Designing a minibinder against an Actinomycetota DUF6457 protein

The target, a DUF6457 domain-containing protein: MDNWIDELARSLGEVPLTSAEMSRLLDAAGDVAHRVERKMTPLSTFVIGCAVGRTLAGGVERTEALNDALGRLEALLPPATPDNT

The starting binder, a 94-residue minibinder: MSGSAFAVIGAALALMDDDFDDESLELLKELAKGNPEYKANLKKTAEVFKALKEKADSSSDSDSDSSLKKMLSDDILEKMDKFIKVAEEVIADS

Co-folded model of the target and the binder:
Amino acid sequence: MDNWIDELARSLGEVPLTSAEMSRLLDAAGDVAHRVERKMTPLSTFVIGCAVGRTLAGGVERTEALNDALGRLEALLPPATPDNT
Amino acid sequence: MSGSAFAVIGAALALMDDDFDDESLELLKELAKGNPEYKANLKKTAEVFKALKEKADSSSDSDSDSSLKKMLSDDILEKMDKFIKVAEEVIADS
């Protein structure tokens, strides 16, 4: 997979996102779009990234940090629209 | 080890979202004004975006690979410029 985000990760000294990690972040953003408001979607990926980074700084393994951040998001999201829960 | 790396990656994903617009940037600016961690992450993001654009510009000599330049469409570059300006504005206002 060739995209500038992989280049970006390498420039930071990080291993690029795996396909699974990318899909999980994008799925979370889509949940924000559908359960909160579509315009909040781009902001959410930044905020999730901040939360993952904070957990990583505490010594937590990368997959676990991502799980923790995404679980916190799920707990805060309102249910989907009432017509179509 | 740095907490900023995933925030930078998250910002890059935000730029690729079709819903990213000037309202997204305004909300981000307001979110960051009261939060030193978000300000630090925005500053790092702006630094990385500037460095990436500069690498793309220097490979415009041609050829060899302009793969970074091909990956950074004009739309993405414009959004990066706007993000950088907002980040600098937040830093200056704090």

The site was mostly helical and nonpolar. The binder's first helix ran from target Leu56 past Thr45 to Trp4, while its second and third helices covered target Leu43, Phe46 and Cys50. Target Glu14, Arg38, Lys39 and Arg54 supplied charges. All structures and binding changes here were computed, and none was observed experimentally.

1. Gly10Gln + Ala11Leu. Binder Gly10 had made a backbone hydrogen bond to target Thr45, and Ala11 had grazed target Phe46. Carrying these edits, the binder was predicted to bind less well than the starting design. Gln10 packed against target Leu25, Thr45 and Gly49, and Leu11 against Phe46, but Thr45 lost its hydrogen bonds to binder positions 10 and 14. The added bulk probably kept the helix from sitting close.

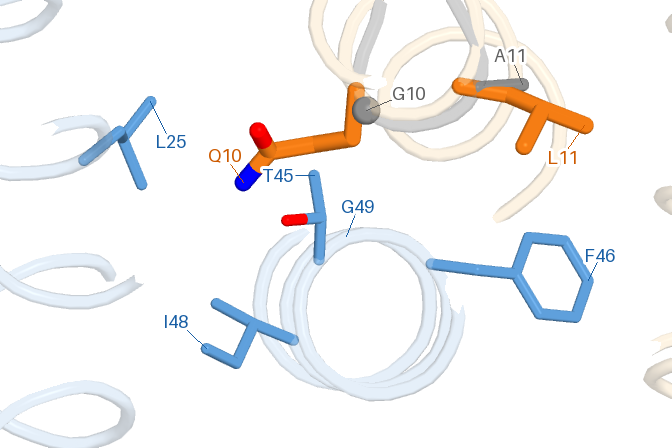
Gly10Gln + Ala11Leu near target Leu25, Thr45 and Phe46, with old side chains gray, new ones orange and target residues blue. Only one of the repeated predictions is pictured each time, with dashes for its possible hydrogen bonds; the text goes by what most predictions agree on, which may be fewer bonds.

2. Phe6Trp + Met16Glu. Binder Phe6 had lain against target Leu17, Gly49, Val52, Leu56 and Arg62, and Met16 against target Trp4 and Ile5. Predicted binding improved, and this variant became the working design. Trp6 kept the same neighbors, perhaps covering them more fully with its larger ring, while Glu16 traded packing for a hydrogen bond to target Trp4. Either edit could have been responsible.

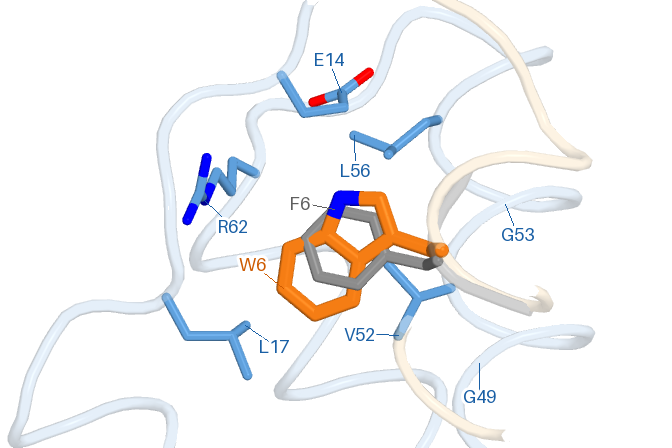
Phe6Trp among target Leu17, Val52, Leu56 and Arg62.

3. Phe20Lys + Leu52Ala. Binder Phe20 had rested on target Pro42, and Leu52 on target Trp4. With these edits, the target was expected to find the binder a looser partner than the working design. Lys20 still reached Pro42, but Ala52 only brushed target Leu8. Giving up two hydrophobic side chains may have cost packing at the interface or within the binder.

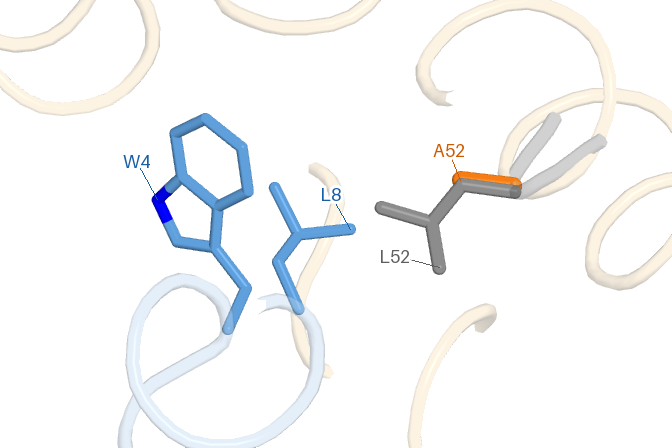
Leu52Ala beside target Trp4 and Leu8.

4. Ser2Tyr + Gly3Tyr. Binder Ser2 had skimmed target Glu14, and Gly3 target Gly49 and Gly53. Set against the working design, this variant was modelled as an equivalent binder and was not kept. Tyr2 found no lasting partner, while Tyr3 hydrogen-bonded to target Glu14 and packed against Gly53 and Leu56. Extra contacts did not guarantee a gain.

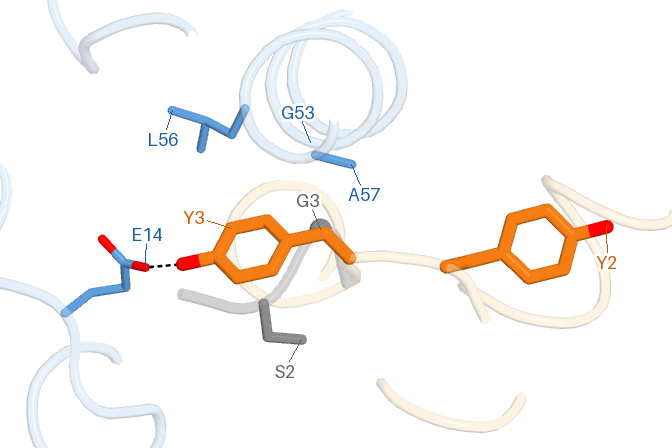
Ser2Tyr + Gly3Tyr near target Glu14, Gly53 and Leu56.

5. Asp19Glu + Ile76Arg. Binder Asp19 had touched target Pro42 and formed a salt bridge with Arg38, while Ile76 had packed on target Trp4. The computed effect on binding was neutral, leaving the working design in place. Glu19 lost the salt bridge, but Arg76 made one with target Asp2 and still touched Trp4. The changes may have offset each other.

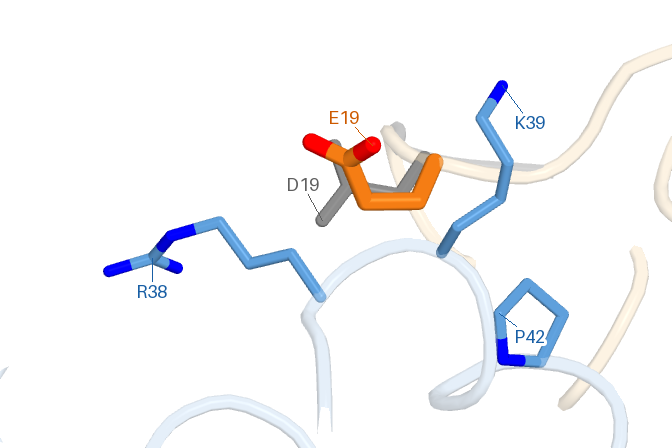
Asp19Glu beside target Arg38, Lys39 and Pro42.

6. Trp6Ile + Ile9Phe. Binder Trp6 had spanned the patch from target Leu17 to Arg62, and Ile9 had touched target Ala9 and Leu17. In predicted binding, this was a large step backward from the working design. Ile6 retained only target Gly49 and Val52, while Phe9 added target Leu8. A short, branched side chain probably could not replace the broad ring, though Phe9 may also have crowded the interface.

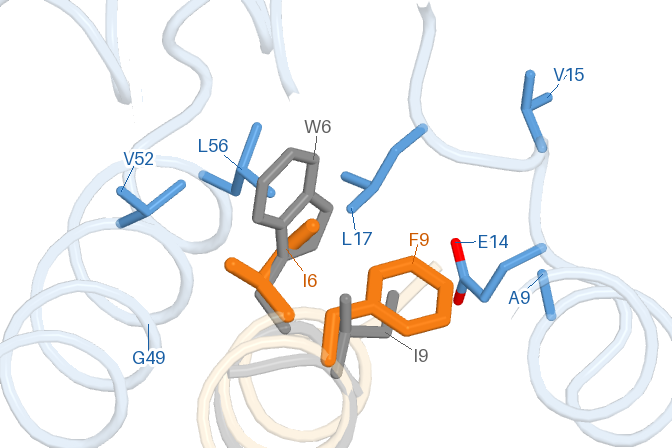
Trp6Ile + Ile9Phe near target Ala9, Leu17, Val52 and Leu56.

7. Ala7Glu + Asp19Val. Binder Ala7 had touched target Cys50, and Asp19 had paired with target Arg38. Carrying these edits, the binder was essentially unchanged in predicted binding, so neither was retained. Glu7 kept Cys50 and gained a backbone hydrogen bond with target Gly49. Val19 packed against target Arg38, Lys39 and Pro42, suggesting that this position did not need a charge.

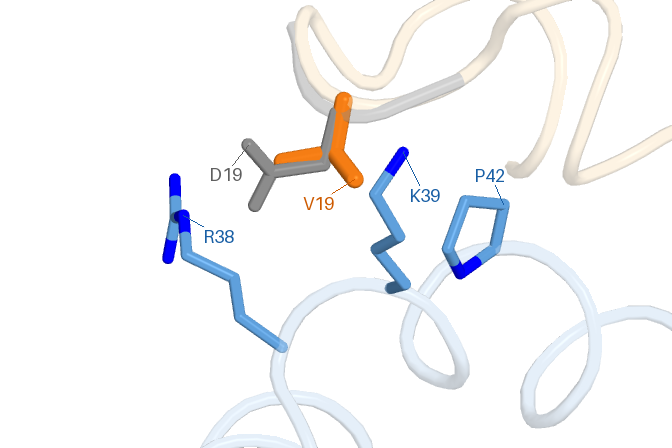
Asp19Val beside target Arg38, Lys39 and Pro42.

8. Ala5Gly + Asp19Glu. Binder Ala5 had packed against target Leu12 and Glu14, and Asp19 against target Arg38 and Pro42. Modelled binding was unaffected, and the working design stayed. Gly5 all but lost its contacts, and Glu19 again lacked the salt bridge, so neither interaction appeared essential.

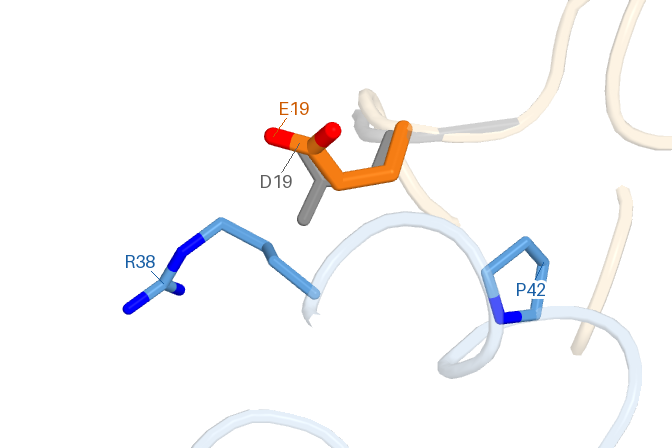
Asp19Glu with target Arg38 and Pro42.

9. Ser2Pro + Leu27Phe. Binder Ser2 had lightly touched target Glu14, and Leu27 had lain on target Met40 and Leu43. The target was expected to find this an unchanged partner, and the edits were dropped. Pro2 made no stable contact, while Phe27 kept the same neighbors, which apparently accepted either hydrophobic shape.

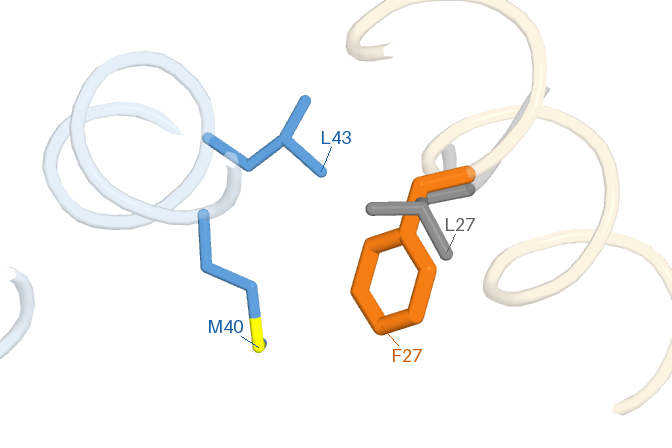
Leu27Phe against target Met40 and Leu43.

10. Met1Glu + Asn41Glu. Binder Met1 had lacked a steady partner, and Asn41 had touched target Phe46 and Cys50. The variant was predicted to bind about as well as the working design, which it did not replace. Glu1 stayed free and Glu41 kept both contacts, neither finding a positive partner for its charge.

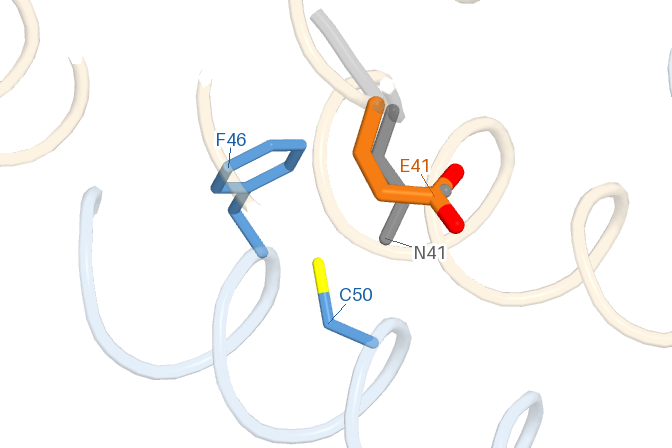
Asn41Glu beside target Phe46 and Cys50.

11. Glu16Arg + Val48Met. Binder Glu16 had hydrogen-bonded to target Trp4, and Val48 had packed against target Leu8 and Leu12. The predicted effect on binding was neutral, and neither edit was kept. Arg16 lay against target Trp4 and Ile5, and Met48 additionally reached target Ser11. Packing could apparently stand in for the hydrogen bond.

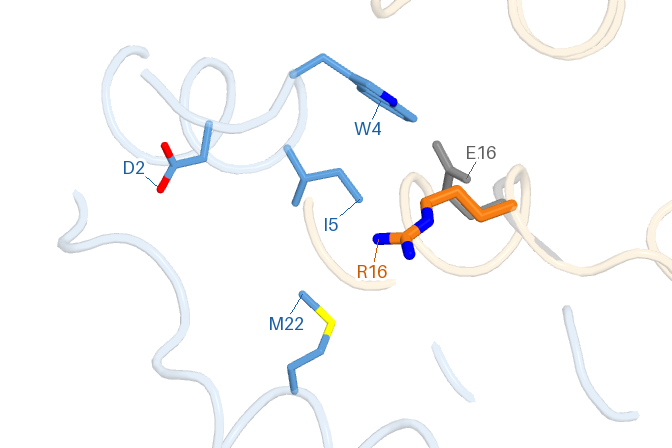
Glu16Arg near target Asp2, Trp4 and Ile5.

12. Ala5His + Met71Thr. Binder Ala5 had met target Leu12 and Glu14, and Met71 target Asn3 and Trp4. In computed binding, the pair was neither a gain nor a loss and was set aside. His5 added a hydrogen bond to target Glu14, and Thr71 one to the backbone of target Trp4. Such bonds may merely have replaced bonds to water.

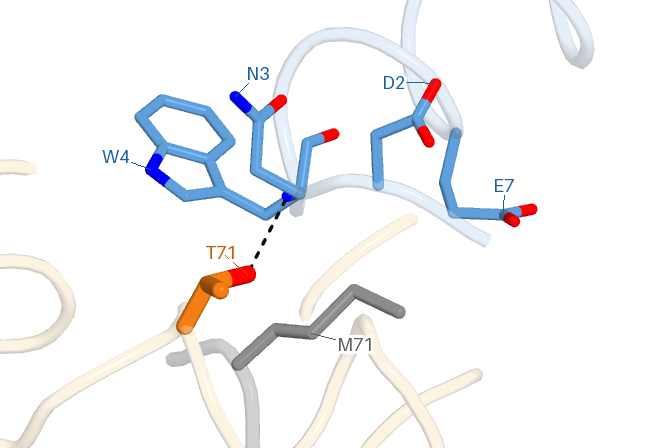
Met71Thr beside target Asn3 and Trp4.

13. Ile9Met + Glu16Trp. Binder Ile9 had packed against target Ala9 and Leu17, and Glu16 had bonded to target Trp4. Carrying these edits, the binder was impaired in predicted binding relative to the working design. Met9 left Leu17 for target Ile5 and Leu8, while Trp16 packed on target Asn3 and Trp4 without the hydrogen bond. Since that bond had seemed dispensable in variant 11, the shift at position 9 or the bulk of Trp16 was the likelier cause.

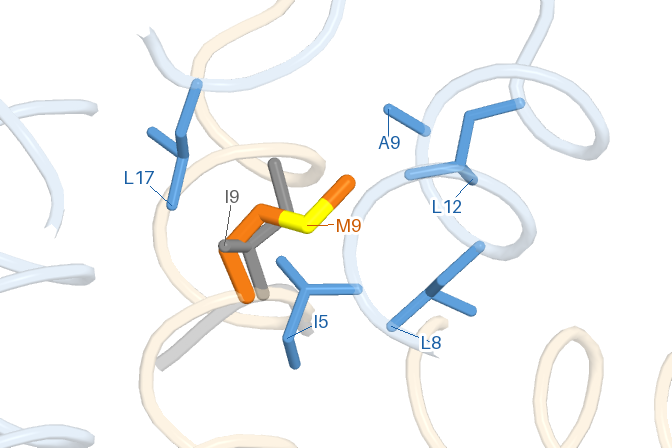
Ile9Met among target Ile5, Leu8, Ala9 and Leu17.

14. Asp17Ser + Thr45Val. Binder Asp17 had rested on target Pro42, and binder Thr45 had grazed target Phe46. Predicted binding was unaffected, so the working design stood. Ser17 and Val45 reproduced those contacts, which seemed to need neither the charge nor the hydroxyl they had replaced.

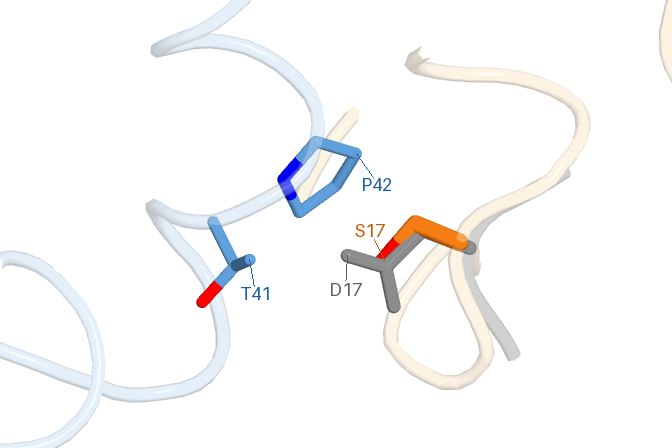
Asp17Ser next to target Thr41 and Pro42.

15. Ala7Gln + Leu52Asn. Binder Ala7 had touched target Cys50, and Leu52 target Trp4. The target was expected to hold this variant about as tightly as the working design, which was retained. Gln7 kept Cys50, while Asn52 only skimmed target Leu8 and Ser11. Leu52 thus looked replaceable, casting some suspicion on Phe20Lys in variant 3.

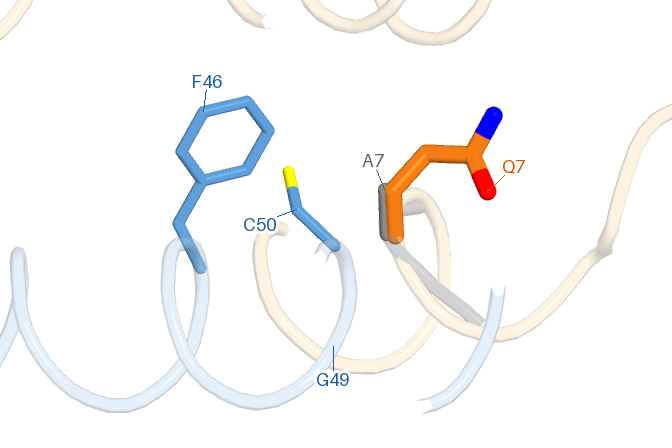
Ala7Gln near target Phe46, Gly49 and Cys50.

16. Met1Ser + Val48Ala. Binder Met1 had made no lasting contact, and Val48 had packed against target Leu8 and Leu12. This variant was predicted to be a stronger binder and became the working design. Ser1 brushed target Glu14 and Ala48 scarcely reached the leucines, but binder Leu15 gained contact with target Trp4, and Leu52 with target Leu8. The helices may have settled differently, though simple relief of crowding was doubtful because Met48 had been tolerated.

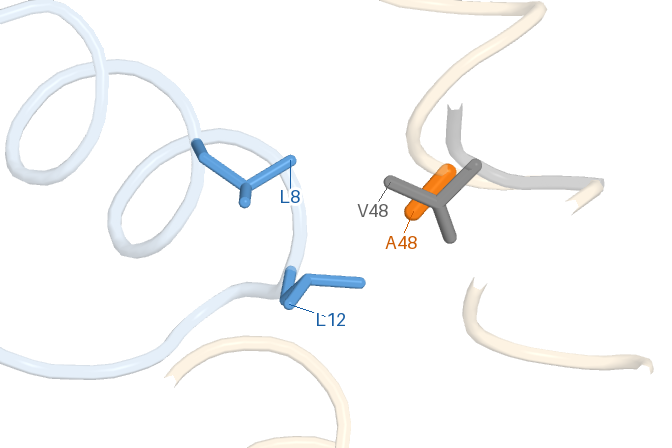
Val48Ala facing target Leu8 and Leu12.

17. Val8Ala + Lys43Ile. Binder Val8 had packed against target Leu8 and Leu12, while Lys43 had no steady target contact. The computed effect on binding was positive, and both edits joined the working design. Ala8 only grazed the leucines and Ile43 stayed off the target, yet binder Trp6 now reached target Glu14, Tyr38 target Val47, and Ala48 target Leu12. Alanine may have allowed a closer fit, or Ile43 may have acted through the binder's own fold.

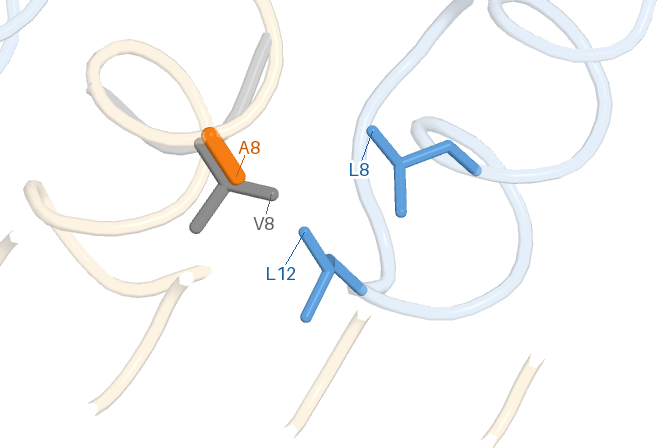
Val8Ala facing target Leu8 and Leu12.

18. Gly3Ala + Asp61Lys. Binder Gly3 had skimmed target Gly49 and Gly53, and Asp61 had lacked a target partner. In predicted binding, the pair was level with the working design and was not adopted. Ala3 packed on target Gly53 and Lys61 stayed free. As with Tyr3, filling this space seemed to add little.

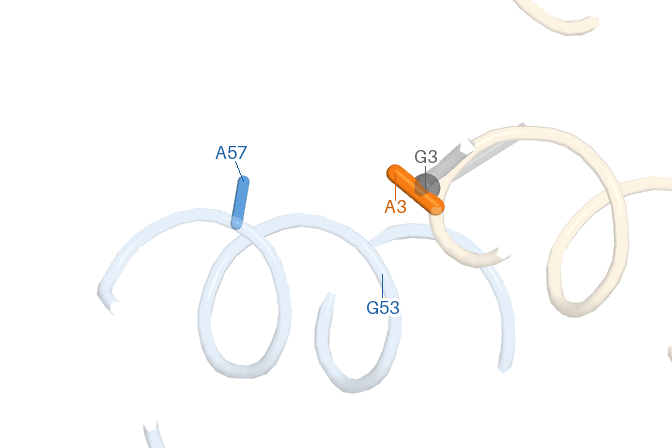
Gly3Ala near target Gly53 and Ala57.

The best design was variant 17, carrying Met1Ser + Phe6Trp + Val8Ala + Met16Glu + Lys43Ile + Val48Ala. It was predicted to bind far better than the start, with a confidently modelled interface.

Its sequence: SSGSAWAAIGAALALEDDDFDDESLELLKELAKGNPEYKANLIKTAEAFKALKEKADSSSDSDSDSSLKKMLSDDILEKMDKFIKVAEEVIADS

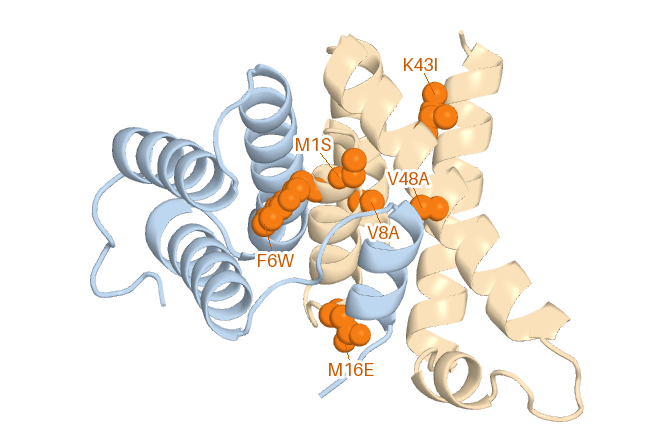
The final complex, with the target pale blue, the binder pale orange and side chains that differ from the start as orange spheres.

The predictions favored a closely seated first helix, although paired edits left individual contributions uncertain. On the binder, they favored a large aromatic at position 6 for the target's Leu17, Val52 and Leu56 patch, isoleucine at 9, and small residues at 10 and 11, preserving the backbone hydrogen bonds to target Thr45. Alanines at 8 and 48 suited target Leu8 and Leu12. Binder Glu16 and several hydrophobic side chains surrounded target Trp4, while binder Leu28, Leu31 and Tyr38 covered target Leu43 and Phe46, though these three were never varied.

Binder positions 2, 3, 5, 7 and 19 were permissive, and extra polar contacts at the edges brought no clear predicted gain. The models argued against shrinking position 6, enlarging 10 and 11 together, or replacing Ile9, and more tentatively against tryptophan at 16 or lysine in place of Phe20.